# Design review: a helical minibinder against a DUF5615 protein

The starting design is a 75-residue minibinder that rests its third and fourth helices against the target, a DUF5615 domain-containing protein from Chloroflexota. All structures and outcomes here are computed predictions, with no experiment behind them.

Target sequence: MKFLADENFNNRIIRGLLRRMDSLDLVRVQDLAIAAAADPTVLAWAAAEERVLLTHDKRTMPYYALSRIDKGELLTGVIVVDPELAIGGVIDDLLIIATCSTADDWVGRIEYLPL

Starting binder: MSEVLRRLRRAAEEGEGLSFEEVAFLMRLAIAKLERGSIAREVLEIILRRYERTDNPDVRFAFLKYARKVLEKAQ

Backbone model:
């Protein structure tokens, strides 16, 4: 499983994940050439890199993800995390996903935590 | 471990009717057999906690399936 963290995804979640699973392949939008890019560009990059997107954006990101599906474009998966959720529970659920899922399981999926 | 995994696989595939308590017990046995500090053990502990905290059978079944997948990947 490979992840892309949307710009402004909570870094405490990312640090907690990597502390518990240091082998996890996760990159952040702000660390890439697509920093500050619009949602459609972020989704296209995630698809090209075969990454599942982590986001706090409950409105705009799901809209553009569905648009990719409607256009027949690859969606490599989106996980929407409400920023009000307890961080420990989010980390637990992401550990389950990272351990129990494959990239193919996430094609065309938009999922909301908690599991 | 192979017997524990076989029983959990049957339960996840609806081939063997295990009770809530039997499933939880098998997950505890599997946890005990996994290497201390391993990701597989840590994740299975999370799954068991979520499995035991819900009364919703659909959610329980989802976490049973996650438990099977963790154990299959640990083999």
């Amino acid at each position: 499983m490979k992840f892309l963290a949307d710009e402004n995804f909570n870094n405490r979640i990312i640090r907690g994940l990597l502390r518990r699973m240091d082998s996890l392949d996760l990159v952040r939008v702000q660390d890439l050439a697509i920093a500050a890019a619009a949602d459609p560009t972020v989704l296209a990059w995630a698809a090209a890199e075969e990454r599942v997107l982590l986001t706090h954006d409950k409105r705009t990101m799901p809209y553009y993800a569905l648009s990719r599906i409607d256009k027949g474009e690859l969606l490599t998966g989106v996980i929407v995390v409400d920023p009000e959720l307890a961080i420990g529970g989010v980390i637990d659920d992401l550990l389950i996903i990272a351990t129990c899922s494959t990239a193919d399981d996430w094609v065309g999926r938009i999922e909301y935590l908690p599991l | 471990m192979s017997e524990v995994l076989r029983r959990l696989r049957r339960a996840a595939e609806e081939g063997e009717g295990l009770s809530f308590e039997e499933v939880a017990f098998l997950m505890r046995l599997a946890i005990a057999k996994l290497e201390r500090g391993s990701i597989a053990r840590e994740v299975l502990e999370i799954i068991l906690r979520r499995y035991e905290r819900t009364d919703n059978p659909d959610v329980r079944f989802a976490f049973l399936k996650y438990a099977r997948k963790v154990l299959e990947k640990a083999q």

The target's I96 lies at the centre of the interface, surrounded by binder residues V43, I46, I47, F63 and Y66. Along helix 3, the binder's I39 leans on target M21, while E42, R49 and R50 form salt bridges with target R20, D92 and D93, respectively. From helix 4, K69 pairs with the target's D105, and K73 reaches its T99.

## I to L at position 39 and K to R at position 69

Carrying L39 and R69, the binder is predicted to grip the target more strongly than the starting design does. The leucine keeps the contact with target M21 and adds T99. The arginine still rests on target C100 and pairs with D105, but also hydrogen-bonds to the C100 backbone, as its multiple donors allow. Binder V43 slips off target L95. Either mutation could explain the gain, and both are carried forward.

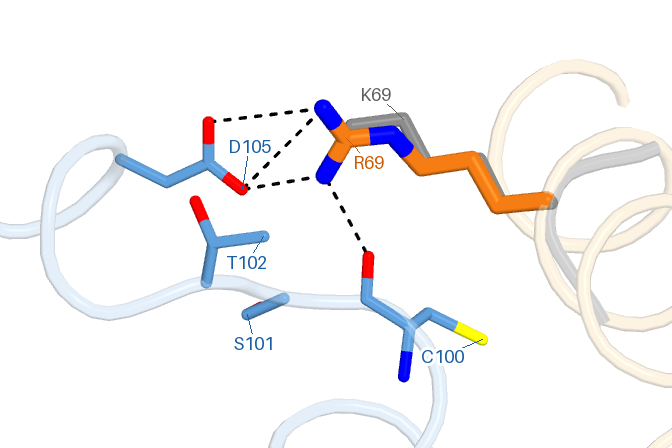
K to R at position 69 near target C100, S101, T102 and D105, with the old side chain gray, the new one orange and target residues blue. The close-ups each come from a single predicted structure, whose polar contacts are dashed; the text counts only contacts that most of the models share.

## V to R at position 43 and I to V at position 46

If R43 and V46 are introduced, binding is expected to fall steeply. In the best design so far, V43 sits against target I96 and T99, and I46 against D92 and I96. The mutant cannot be placed reliably, so its contacts are unknown. A long charged side chain probably suits this largely nonpolar patch poorly, and the shorter valine may leave a gap.

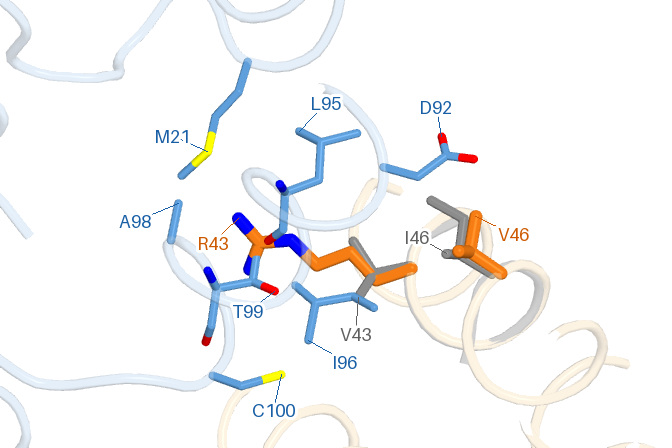
V to R at position 43 and I to V at position 46, laid onto the earlier pose near target D92, L95, I96 and T99.

## L to H at position 39 and E to A at position 42

Following the change to H39 and A42, the target is predicted to be bound far worse than by the best design so far. Histidine stays on target M21 and exchanges packing on T99 for a hydrogen bond. Alanine gives up both the packing and the salt bridge with target R20, and binder Y66 leaves target L115. The lost charge pair is a plausible cause, although the more polar residue at 39 may share the blame.

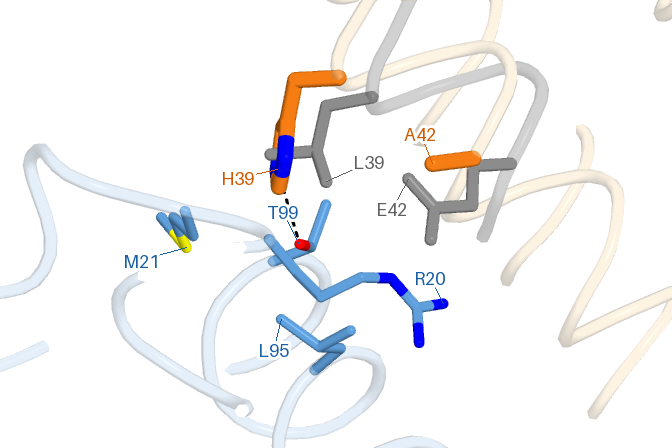
L to H at position 39 and E to A at position 42, with target R20, M21, L95 and T99.

## E to D at position 42 and R to K at position 50

With D42 and K50, the modelled interaction is stronger than that of the best design so far. Both mutations preserve charge. Aspartate keeps the salt bridge to target R20, though without glutamate's packing. Lysine keeps the one to target D93 and lies against L115, where arginine bonded to the backbone. Binder V43 regains target L95, while F63 loses I96 and Y66 loses L115. These exchanges do not clearly explain the improvement. Both mutations are kept.

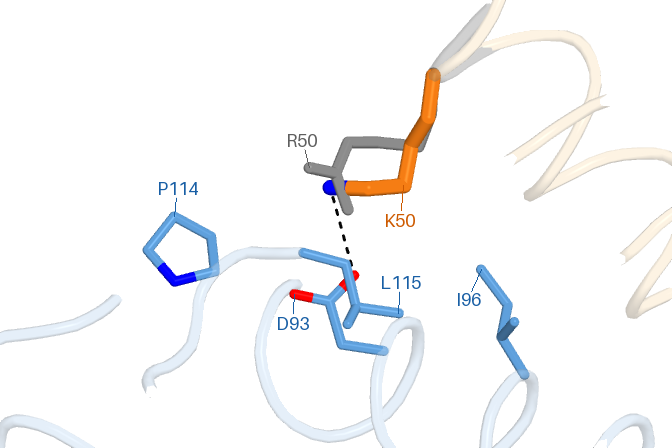
R to K at position 50, with target D93, I96, P114 and L115.

## A to Y at position 12 and K to Y at position 65

If both tyrosines are added, predicted binding goes down. Position 12 has no lasting contact with the target before or after. Y65, unlike the lysine, hydrogen-bonds to target D105, but binder R69 loses its salt bridge to that same residue. Trading a charge pair for a neutral hydrogen bond may be a poor exchange.

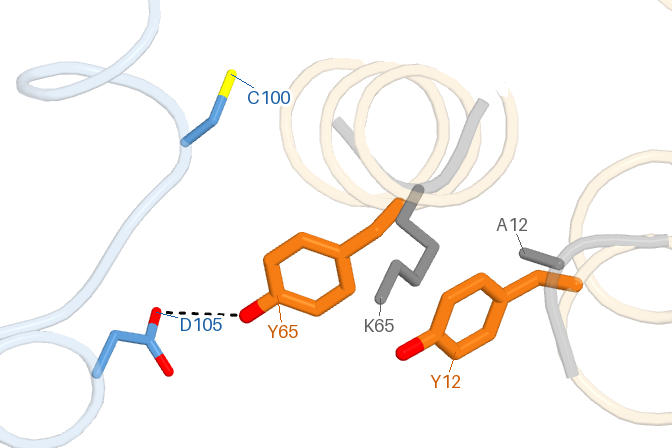
A to Y at position 12 and K to Y at position 65, with target C100 and D105.

## G to P at position 15 and K to M at position 73

With P15 and M73 in place, the target is expected to be held less well than by the best design so far. Position 15 is in a loop and engages the target in neither form. K73 hydrogen-bonds to the backbone of target T99 and S101, whereas methionine keeps only the packing on T99. The missing amine is a likely cost, though proline could also strain the loop.

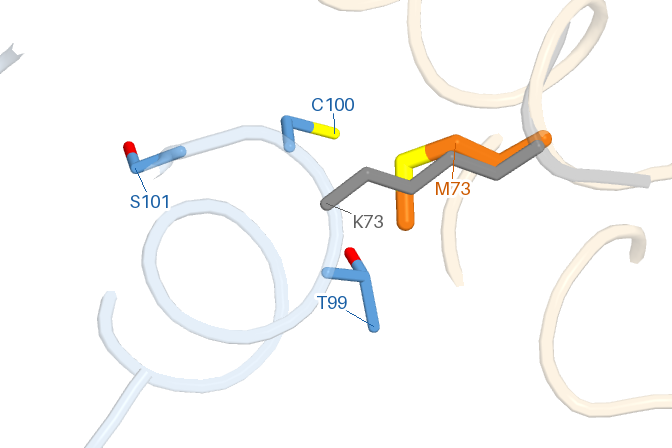
K to M at position 73, with target T99, C100 and S101.

## K to Y at position 65 and K to M at position 73

Carrying Y65 and M73, the binder forms a weaker predicted interaction than the best design so far. Y65 again bonds to target D105 as R69 loses its salt bridge, and M73 again rests on target T99 without the backbone hydrogen bonds. Helix 4 thus gives up polar contacts at two points, and their costs cannot be separated here.

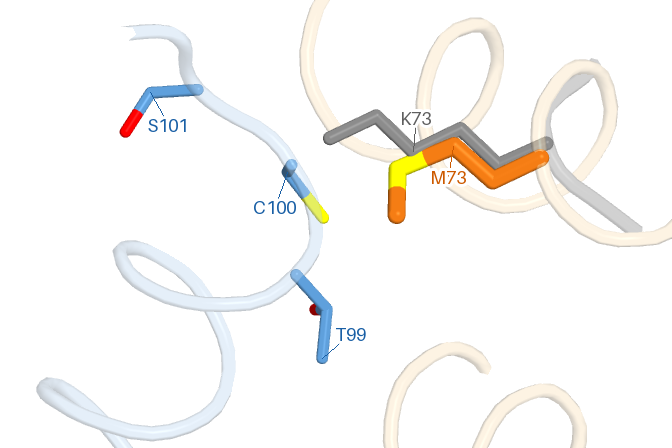
K to M at position 73 in this double mutant, beside target T99, C100 and S101.

## I to H at position 46 and K to W at position 73

If H46 and W73 are applied, computed binding drops sharply. Histidine keeps isoleucine's contacts with target D92 and I96 and adds a hydrogen bond to D93. Tryptophan lies on target T99 without lysine's backbone bonds. Binder L39, K50 and V70 pick up contacts, but V43 leaves target T99 and R49 loses its salt bridge to D92. A polar ring beside the nonpolar centre may disrupt more than it adds, though the tryptophan could also be responsible.

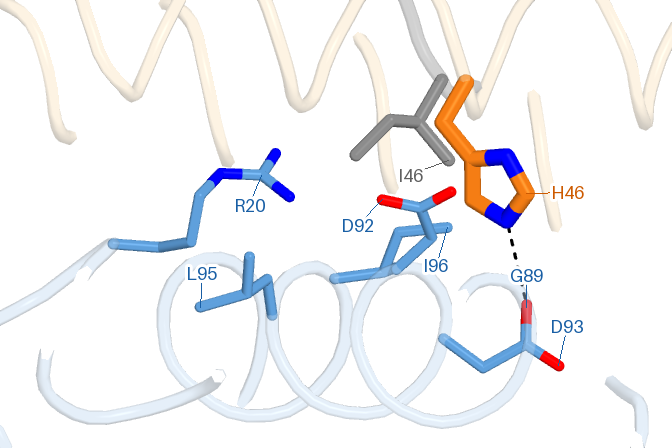
I to H at position 46, with target D92, D93, L95 and I96.

## K to Y at position 65

Following this mutation alone, the target is predicted to be bound worse than by the best design so far. The lysine has no regular partner, and the tyrosine only grazes target D105, while binder R69 loses its hydrogen bond to the target's C100 backbone. All the Y65 mutants cost R69 a polar contact, which suggests that the ring disturbs this neighbour one helical turn away.

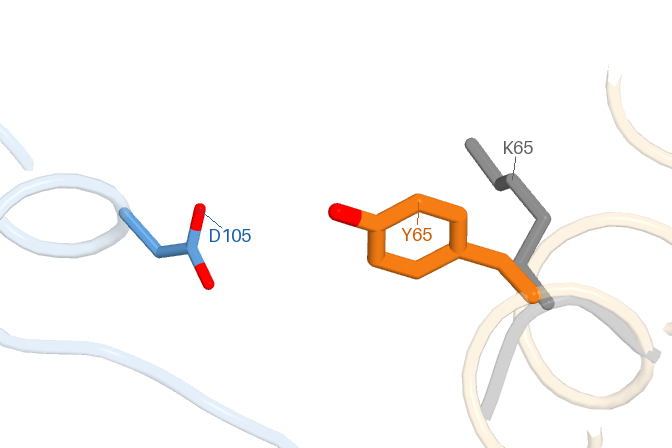
K to Y at position 65, beside target D105.

## F to L at position 61 and A to G at position 62

With L61 and G62, the modelled interaction roughly matches that of the best design so far. Both positions are on helix 4, but neither engages the target before or after, which probably explains the tolerance. The mutations are not kept.

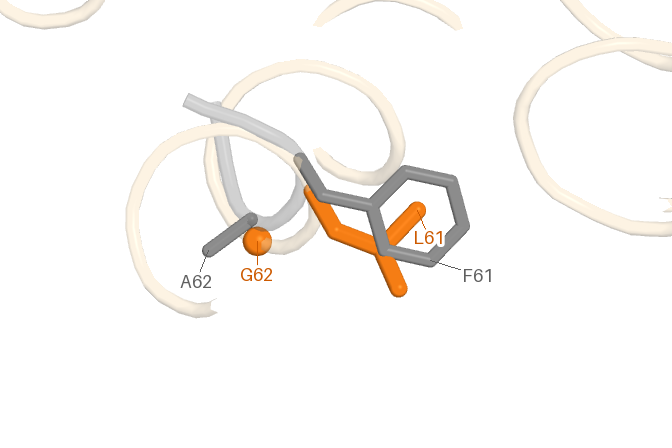
F to L at position 61 and A to G at position 62, with no target residue near enough to draw.

## A to G at position 62

If G62 is applied by itself, binding is expected to stay about flat. Neither alanine nor glycine makes a lasting target contact, so the methyl group appears dispensable for the interface. The design retains alanine.

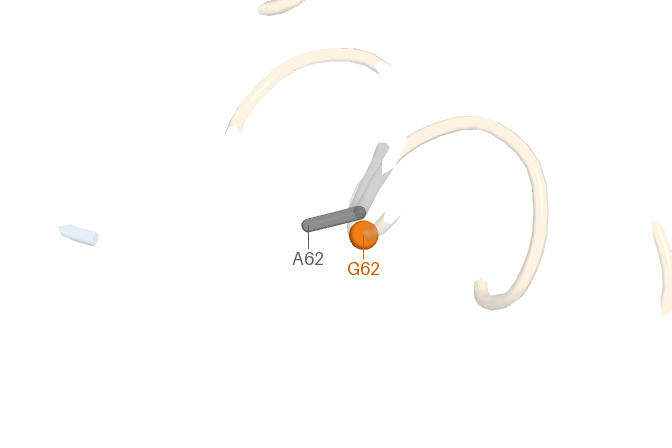
A to G at position 62, with no target residue close enough to show.

## L to Y at position 39

Following the change to Y39, the target is predicted to be bound much worse than by the best design so far. Tyrosine keeps leucine's contact with target M21 and adds hydrogen bonds to the side chain and backbone of D22, while binder I46 gains target L95. These additions do not explain the loss. Together with the histidine mutant, the result suggests that this site prefers an aliphatic side chain to a polar ring.

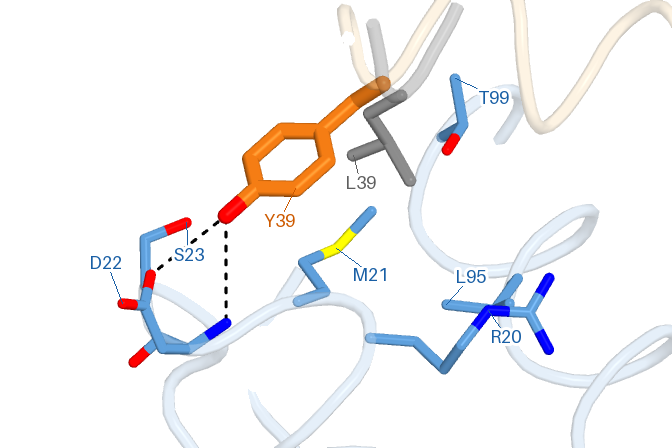
L to Y at position 39, with target M21, D22, L95 and T99.

## V to G at position 70

Carrying G70, the binder is predicted to interact more strongly than the best design so far. Valine only brushes target C100, and glycine brushes T99 and C100. Binder R69 even loses its hydrogen bond to the C100 backbone, so the contacts offer no clear reason. Removing a branched side chain may let helix 4 settle more comfortably against the target. The mutation is carried forward.

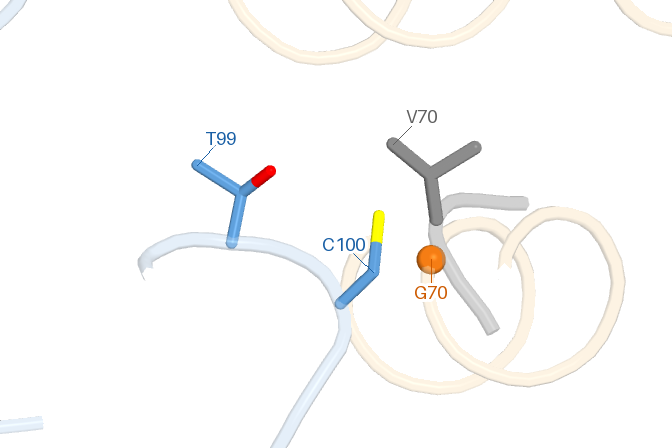
V to G at position 70, with target T99 and C100.

## K to R at position 50 and G to V at position 70

If these positions revert to R50 and V70, predicted binding goes down. Arginine keeps the salt bridge to target D93 and replaces packing on L115 with a backbone hydrogen bond. Valine, like glycine, only skims target T99 and C100. Binder F63 regains target I96 and R69 its backbone bond, but D42 loses its salt bridge to target R20. The decline fits the advantage of G70, leaving the arginine's share uncertain.

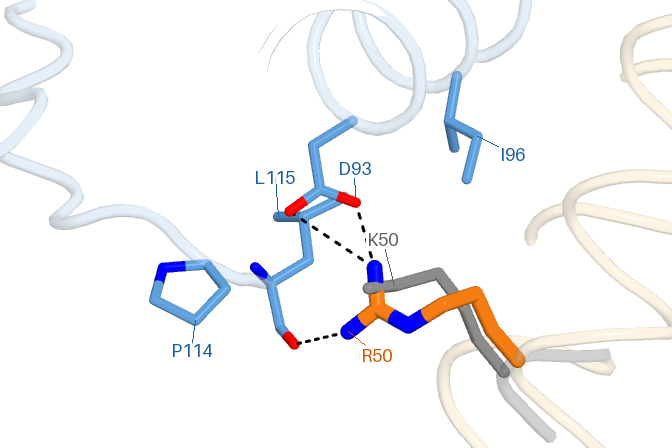
K to R at position 50, beside target D93, I96, P114 and L115.

## K to R at position 33 and F to L at position 61

With R33 and L61, the target is expected to be bound about as well as by the best design so far. These positions, on helices 2 and 4, stay out of the interface in both forms, and the mutations preserve charge and hydrophobic character. Neither is kept.

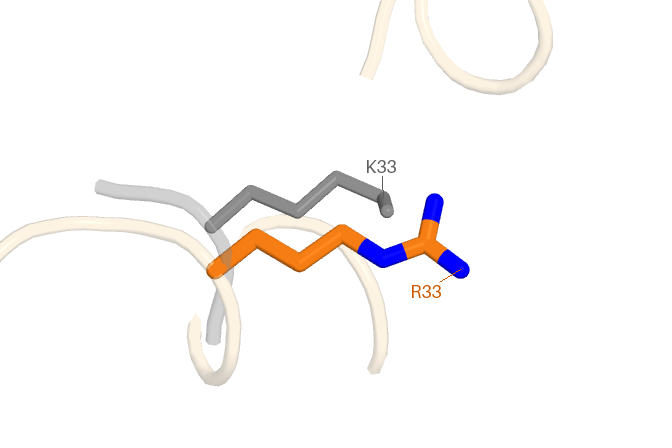
K to R at position 33, with no target residue near enough to draw.

## I to F at position 47 and Y to L at position 66

Carrying F47 and L66, the binder forms a far weaker modelled interaction than the best design so far. Phenylalanine keeps target I96 and adds C100. Y66 spans target I96, C100 and L115, however, and leucine only just reaches C100. Binder V43 also loses I96, while K50 gains it. The larger residue at 47 apparently cannot replace the tyrosine's broad coverage, and may itself crowd the centre.

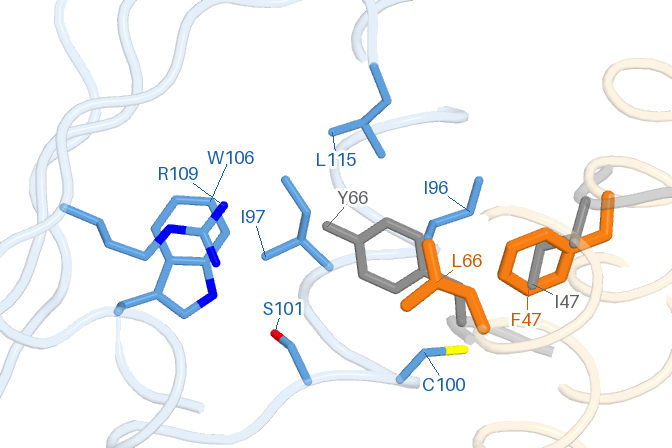
I to F at position 47 and Y to L at position 66, with target I96, C100, W106 and L115.

## V to R at position 43 and I to W at position 47

If R43 and W47 are introduced, binding is predicted to fall steeply. V43 covers target L95 and I96, and I47 also rests on I96, but the mutant has no dependable pose. Both R43 mutants behave this way, pointing to charge and bulk at that position, although neither isolates it and tryptophan may also be too large.

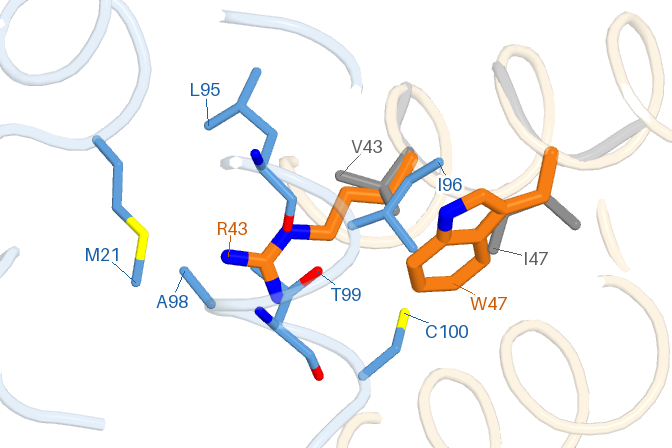
V to R at position 43 and I to W at position 47, laid onto the earlier pose near target L95, I96, T99 and C100.

## F to V at position 63 and R to K at position 69

Following the change to V63 and K69, the target is expected to be bound worse than by the best design so far. Valine loses phenylalanine's contact with target L115. Lysine keeps the salt bridge to target D105 but no longer rests on C100. Binder K50 gains target I96, while D42 loses its bridge to R20. Reduced packing at either mutated position could account for the decline.

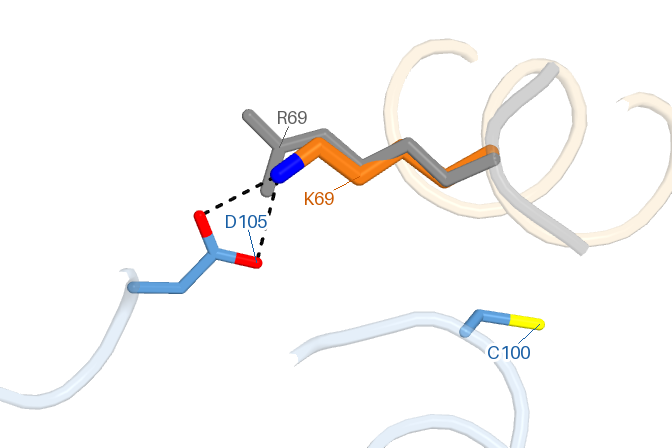
R to K at position 69, with target C100 and D105.

## The resulting design

The best design overall carries five mutations: I to L at position 39, E to D at 42, R to K at 50, K to R at 69 and V to G at 70. It is predicted to bind far better than the starting design, with a confidently modelled interface.

Final binder: MSEVLRRLRRAAEEGEGLSFEEVAFLMRLAIAKLERGSLARDVLEIILRKYERTDNPDVRFAFLKYARRGLEKAQ

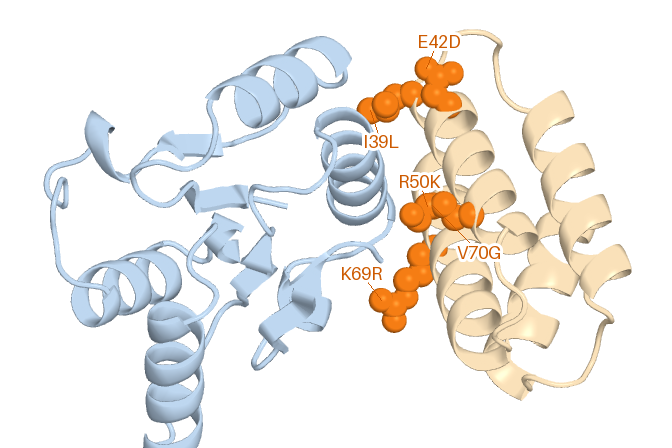
The whole final complex, with the target pale blue, the binder pale orange and side chains that differ from the start as orange spheres.

## What this target wants

The predictions favor a nonpolar centre over the target's I96, formed by compact aliphatic residues at binder positions 43, 46 and 47 and the broad ring of Y66. Binder L39 extends it toward target M21 and T99, and F63 toward L115. Around it they favor complementary charges: binder D42 with target R20, R49 with D92, K50 with D93 and R69 with D105. Lysine at binder position 73 supplies a donor for the target's backbone, and glycine does better than valine at 70. Binder positions 33, 61 and 62 tolerate the modest changes tried.

The clearest mutations to avoid are tyrosines at binder positions 39 and 65, each of which lowers predicted binding by itself. Double mutants also argue, less directly, against charge or large rings at 43, 46 and 47, against shrinking 63 or 66, and against neutralizing 42 or 73. Several weaker mutants gain hydrogen bonds, so a new bond is best judged alongside the packing and charge pairs it displaces.